# Reading a minibinder's interface with a DUF7660 protein

The starting design is a 92-residue minibinder that sits against a bacterial DUF7660 domain-containing protein, touching it mainly through two loops.

Target sequence: MDLNDTGAVKNREDLAAYVRALAEESATPPDYWENVDLPRYLEAMSSWIGSMDGWARNQGRELPEQPTWSLVADILRAACVYE

Starting binder sequence: HLLNVPKKELMKFWKDILEEMEKDGVPVEHEGAKGLIKALQRYLKKARKKGNEKKASRLEDLILVLRLVEKKFPESGGHVSIEQMEEVIDEQ

A model of the two together, with the target as the first chain:
């Protein structure tokens, strides 16, 4: 599974598989993972969620009022690397 | 702050290095300036080890530009735009 292709996450089943793949990657995290323990991962997630309007704007996107399945995958992926 | 290479050359290199990082699996689309700097620093180390002085010089310029973007444009949740890069370069 391509963990960078969060746009391919279209439904609940896709998101469950995406999270399983993240869990597997986290056991031997590649060098670009910054947040390799649970407290750091959750802190990064919180911070990224708080500023994701800037991320969306820089991509020419509007954030939906309700998160899509792919947006949840975006949050989960960003928390791996965001400082 | 002096850049080693002209703006047009640096922006072309930026496009090329982003493509290289994507092929390597680096999640560039979810990175802000800090994360991109760390990724580029790893590429700079590799370029220096291989003796690729031209690539190293371009990587040094990109890292400087991203540090200036970080200063001027407070954290925006994981994306550096071409417009931000160009604005900072134009100020040099």
């Amino acid at each position: 599974m391509d963990l960078n292709d969060t746009g391919a996450v279209k439904n609940r089943e896709d998101l469950a598989a995406y999270v399983r793949a993240l869990a597997e990657e986290s056991a031997t995290p590649p060098d670009y993972w910054e947040n390799v323990d649970l407290p750091r991962y959750l802190e990064a997630m919180s911070s990224w969620i708080g500023s994701m309007d800037g991320w969306a704007r820089n991509q020419g996107r509007e954030l939906p009022e309700q998160p899509t399945w792919s947006l949840v995958a975006d949050i989960l992926r960003a928390a791996c690397v965001y400082e | 702050h002096l850049l080693n290479v002209p703006k047009k050359e640096l922006m072309k290199f930026w496009k090329d290095i982003l493509e290289e990082m994507e092929k390597d699996g680096v999640p560039v689309e979810h990175e802000g300036a800090k994360g991109l700097i760390k990724a580029l620093q790893r590429y700079l180390k590799k370029a220096r080890k291989k003796g690729n002085e031209k690539k190293a010089s371009r990587l040094e310029d990109l890292i400087l530009v991203l540090r200036l973007v970080e200063k001027k444009f407070p954290e925006s949740g994981g994306h550096v735009s071409i417009e931000q890069m160009e604005e900072v370069i134009d100020e040099q």

In one binder loop, Gly25 hydrogen-bonds to target Asn4 and Tyr32, Pro27 rests against target Tyr32, Arg77 and Val81, and His30 hydrogen-bonds to target Asp74. In the other, binder Ser76, Gly77 and His79 meet the target helix bearing Trp48, Ser51, Trp55 and Asn58. From the binder's second helix, Lys38 forms salt bridges with target Glu34 and Glu83.

All structures and binding effects here are predictions from computer-modelled interfaces, not measurements. Each trial edits the binder and is compared with the current lead, initially the starting design.

## Trial 1

Q: What does Ser76→Ala do?

A: The predicted effect is strongly negative. The loop serine hydrogen-bonds to target Asn58, whereas the alanine variant cannot be placed reliably. Losing the hydroxyl may remove an anchor.

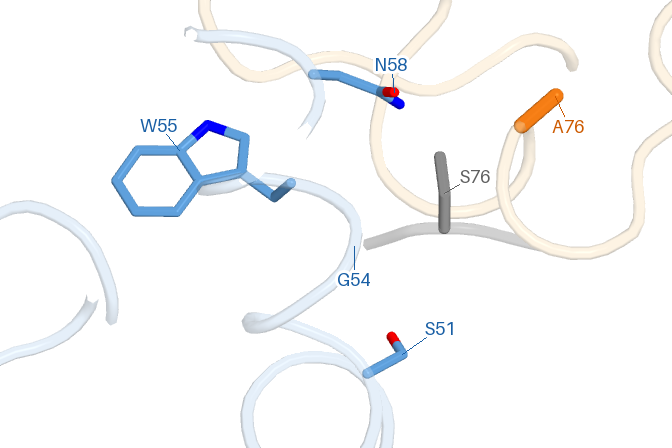
Ser76→Ala overlaid on the earlier pose near target Trp55 and Asn58, with the old side chain gray, the new orange and target residues blue. These views use one predicted model apiece and draw its polar contacts as dashes; some don't hold up in repeat predictions, and the text doesn't count them.

## Trial 2

Q: How does His30→Tyr fare?

A: It has a large positive predicted effect and becomes the current lead. Tyrosine keeps histidine's hydrogen bond to target Asp74 and its packing against Asp74, Arg77 and Ala78. It adds a hydrogen bond to target Thr6 and touches Trp48 and Trp55, so the longer ring probably fills this partly aromatic site better.

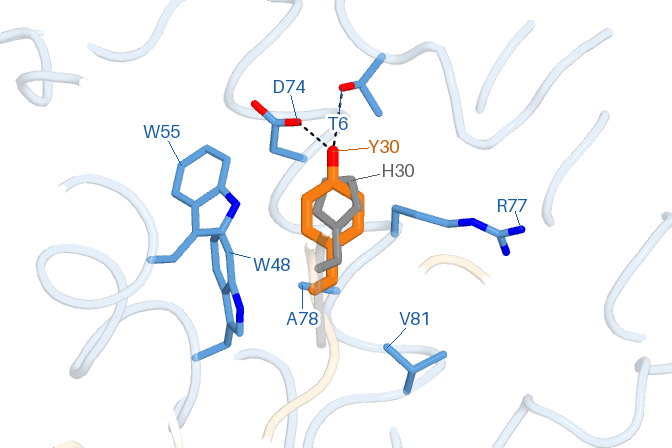
His30→Tyr among target Thr6, Trp48, Trp55 and Asp74.

## Trial 3

Q: What follows from combining Val26→Thr, Tyr30→Gln and Glu31→Arg?

A: The predicted effect is sharply negative. In the current lead, Val26 touches target Tyr32, Tyr30 lies against the target tryptophans, and Glu31 touches target Val81. The variant finds no dependable placement. Losing the ring is a plausible cause, but the edits cannot be separated.

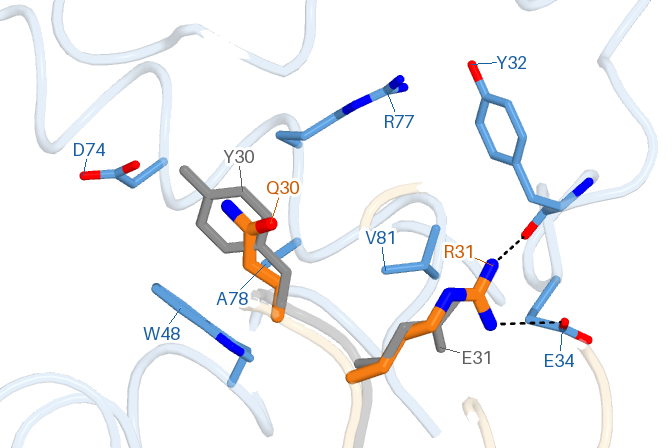
Tyr30→Gln and Glu31→Arg near target Trp48, Asp74 and Val81.

## Trial 4

Q: What happens with Pro27→Val?

A: A large negative effect is predicted. Valine retains proline's contacts with target Tyr32 and Val81 but misses Arg77, and binder Gly25 loses both backbone hydrogen bonds. Proline's rigid ring may hold the loop in shape.

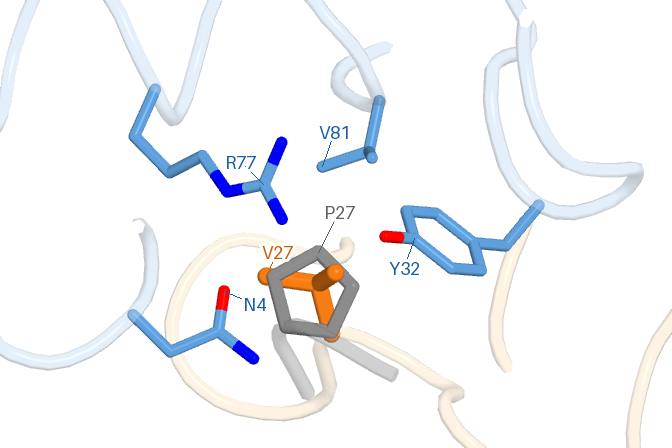
Pro27→Val beside target Tyr32, Arg77 and Val81.

## Trial 5

Q: And Tyr30→Val?

A: The predicted effect is negative. Valine still touches both target tryptophans and makes a backbone hydrogen bond to Trp48, but loses the bonds to target Thr6 and Asp74. A short hydrocarbon side chain apparently cannot replace a ring bearing a polar group.

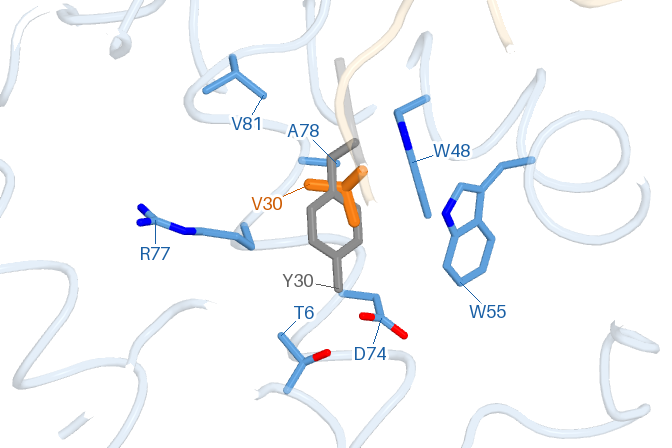
Tyr30→Val near target Thr6, Trp48, Trp55 and Asp74.

## Trial 6

Q: What comes of Gly25→Val?

A: The predicted effect is heavily negative. Glycine's backbone hydrogen-bonds to target Asn4 and Tyr32, while the valine variant has no trustworthy binding position. A branched side chain may crowd this approach or disfavor a turn that glycine permits.

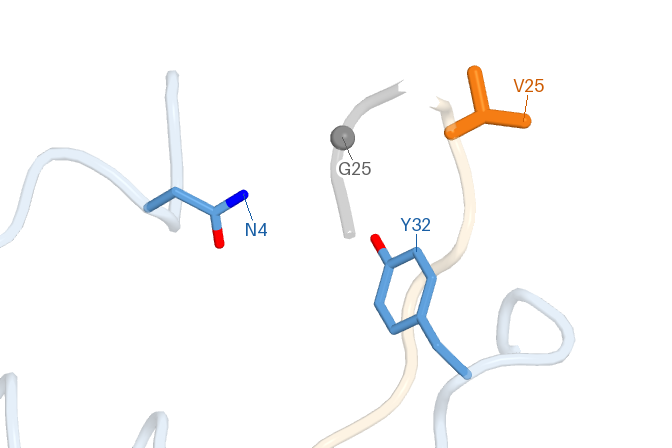
Gly25→Val overlaid on the earlier pose beside target Asn4 and Tyr32.

## Trial 7

Q: How does Gly77→Leu change things?

A: The predicted effect is positive, making this the current lead. Leucine preserves the backbone hydrogen bond that glycine now makes to target Tyr82 and adds packing against target Ser51. Binder His79 also gains contact with Tyr82. There seems to be spare room here for a side chain.

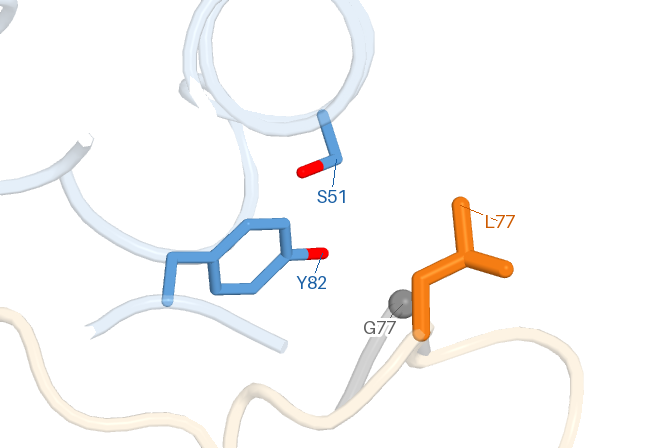
Gly77→Leu beside target Ser51 and Tyr82.

## Trial 8

Q: What do Tyr30→His, Glu31→Met and Leu77→Lys do together?

A: Their predicted effect is positive, and all three pass into the current lead. Histidine gives up the bond to target Thr6 but keeps the Asp74 bond and tryptophan contacts. Methionine touches target Tyr32 as well as Val81, and lysine matches leucine's contacts. Binder Arg42 loses its salt bridge to target Glu34. Methionine's greasy chain may suit its neighbors better than glutamate does, though no single edit can be credited.

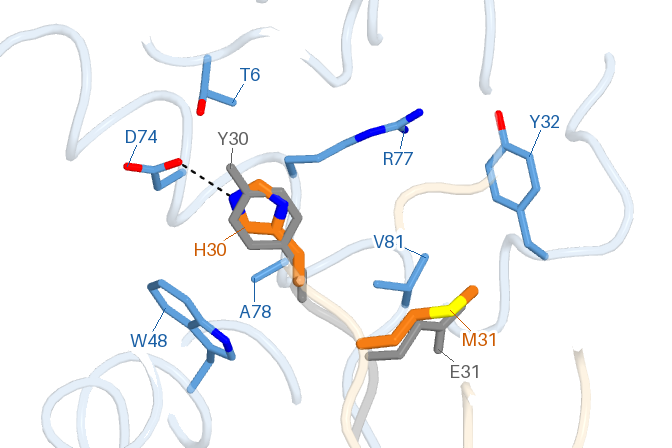
Tyr30→His and Glu31→Met near target Tyr32, Trp48, Asp74 and Val81.

## Trial 9

Q: What about Val26→Trp, Lys38→Gln and Val80→Ala?

A: The predicted effect is strongly negative. Tryptophan leans on target Tyr32, which valine only grazes, and alanine keeps the backbone bond to target Asn58. Glutamine, however, loses lysine's salt bridges to target Glu34 and Glu83, and binder Pro27, His30 and Met31 each shed a contact. Lost charge pairing or added bulk could be responsible.

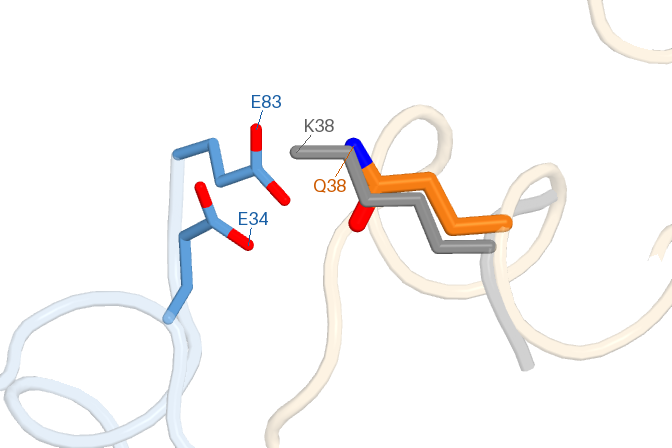
Lys38→Gln facing target Glu34 and Glu83.

## Trial 10

Q: How do Glu29→Ser, Lys38→Asn and Arg42→Leu fare?

A: Together they have a negative predicted effect. Serine keeps the backbone bond to target Trp55 and removes a like charge near Asp74, but loses contact with Gln59. Asparagine replaces the salt bridges to target Glu34 and Glu83 with hydrogen bonds, and leucine touches target Asp31 without arginine's salt bridge. Weaker charge pairing may outweigh the relieved repulsion.

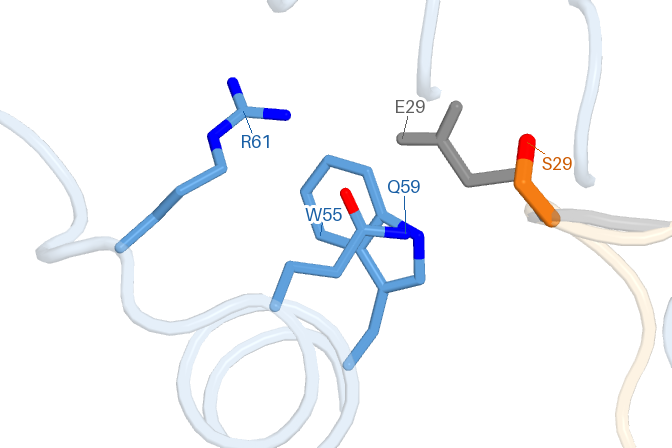
Glu29→Ser near target Trp55, Gln59 and Arg61.

## Trial 11

Q: What does Lys77→Thr do?

A: The predicted effect is negative. Both residues touch target Ser51 and bond to Tyr82 through the backbone, so their own contacts do not explain it. Elsewhere, binder His30 loses target Trp55 and binder Met31 loses target Tyr32, suggesting a shifted fit.

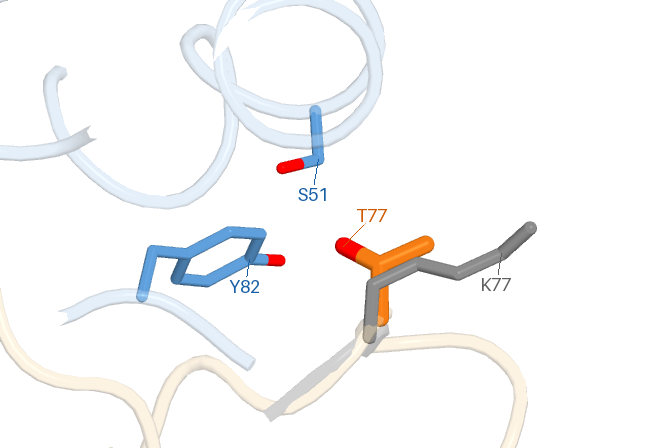
Lys77→Thr beside target Ser51 and Tyr82.

## Trial 12

Q: What happens with Arg42→Leu alone?

A: A negative effect is predicted. Arginine reaches from the second helix to form a salt bridge with target Asp31, which leucine hardly contacts. This acidic spot appears to prefer a long, positively charged partner.

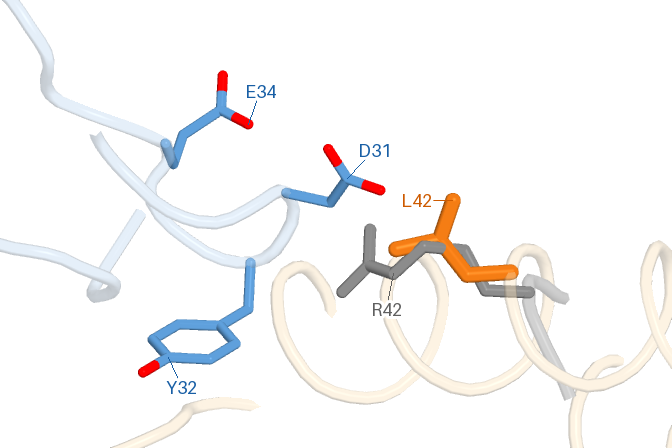
Arg42→Leu near target Asp31 and Glu34.

## Trial 13

Q: What follows from Arg42→Lys, Val80→Leu and Ser81→Lys?

A: The predicted effect is negative. Lys42 keeps the salt bridge to target Asp31 and adds a bond to its backbone, while Leu80 retains the backbone bond to target Asn58. Binder Ser81 only brushes Asn58, but its lysine replacement sits near target Arg57. That repulsion is a likely contributor, though untested alone.

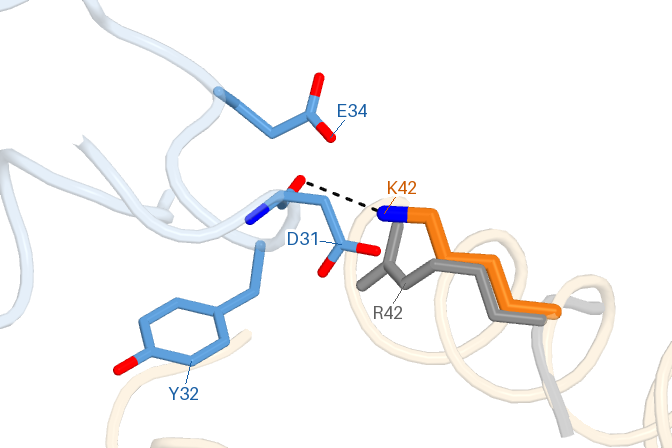
Arg42→Lys near target Asp31 and Glu34.

## Trial 14

Q: How does Pro27→Phe fare?

A: Its predicted effect is large and negative. Phenylalanine keeps target Tyr32 and Arg77 but trades Val81 for Asn4. Binder Gly25 loses its bond to Asn4, and binder His30 loses contact with target Arg77. As with valine, replacing proline seems to distort the loop.

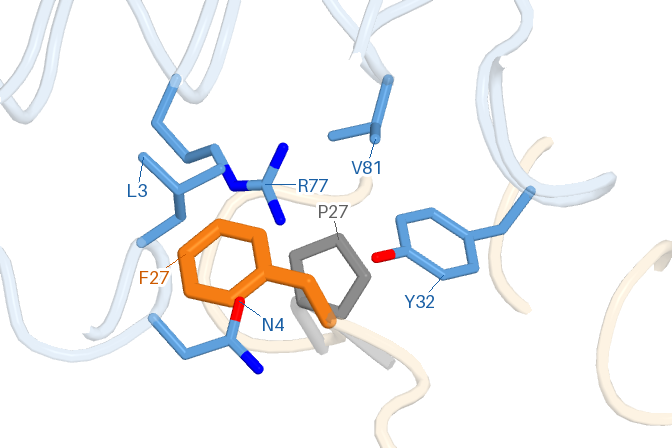
Pro27→Phe among target Asn4, Tyr32, Arg77 and Val81.

## Trial 15

Q: What comes of Pro27→Phe with Gly35→Asn and His79→Val?

A: The predicted effect is sharply negative, and the variant cannot be positioned reliably. Gly35 only skims target Glu83, but His79 hydrogen-bonds to target Ser51 and nestles against Trp48, Gly54, Trp55 and Tyr82. Valine could hardly reproduce that, although the proline edit already causes a large predicted loss alone.

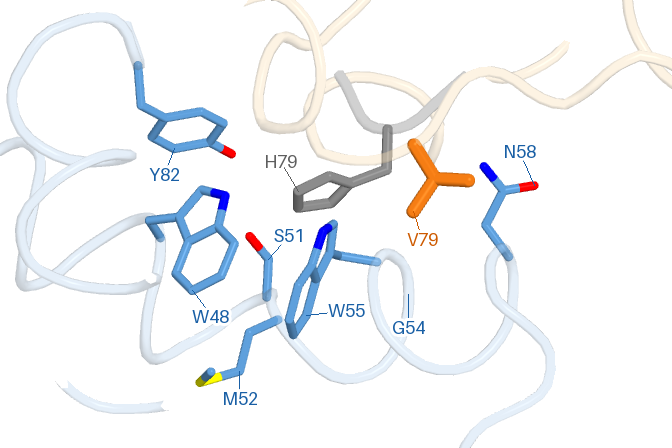
His79→Val among target Trp48, Ser51, Trp55 and Tyr82.

## Trial 16

Q: And Arg42→Phe?

A: The predicted effect is negative. Phenylalanine loses the salt bridge and scarcely reaches target Asp31, and a new bond from binder Gly25 to target Tyr32 does not compensate. As with leucine, the missing charge probably matters.

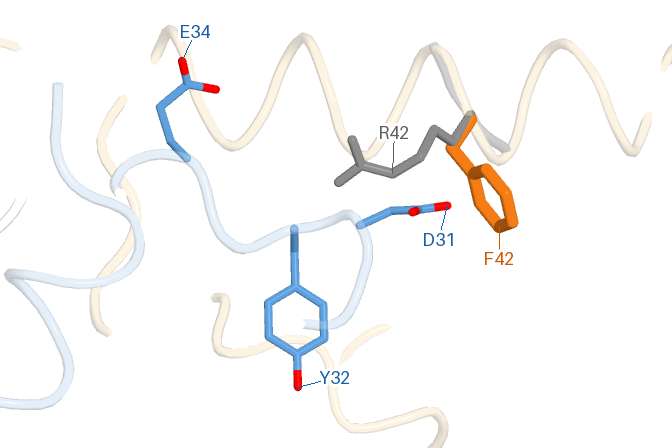
Arg42→Phe near target Asp31 and Glu34.

## The resulting design

The best design overall comes from trial 8, with a large predicted gain over the start and a confidently modelled interface. It carries Glu31→Met and Gly77→Lys, with position 30 back at histidine.

Final binder sequence: HLLNVPKKELMKFWKDILEEMEKDGVPVEHMGAKGLIKALQRYLKKARKKGNEKKASRLEDLILVLRLVEKKFPESKGHVSIEQMEEVIDEQ

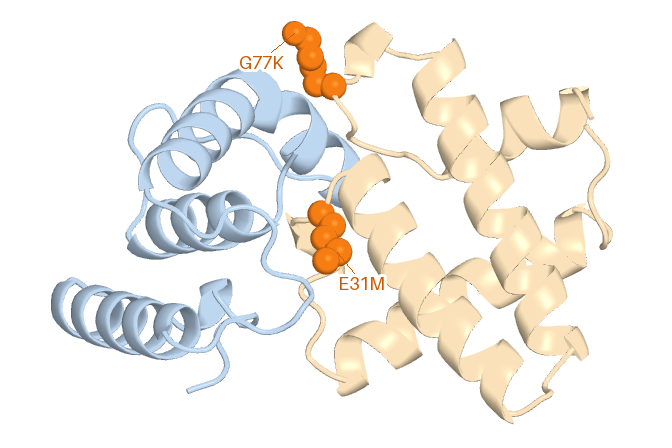
The final complex, with the target pale blue, the binder pale orange and side chains that differ from the start as orange spheres.

## What this target wants

In the binder's first contact loop, the predictions favor Gly25, Pro27 and a hydrogen-bonding ring at position 30, histidine or tyrosine, that reaches target Asp74 beside Trp48 and Trp55. Binder Met31 appears to suit target Tyr32 and Val81, though it is never tested alone.

In the other loop, they favor serine at 76 and a longer side chain at 77, leucine or lysine, against target Ser51. Binder His79 makes broad contacts there, but its contribution is not isolated. On the helix, they favor Arg42 opposite target Asp31 and, less certainly, Lys38 opposite target Glu34 and Glu83.

The predictions argue against bulk at binder position 25, replacing Pro27, a short nonpolar residue at 30, hydrophobic residues at 42 and, tentatively, a positive charge at 81 near target Arg57.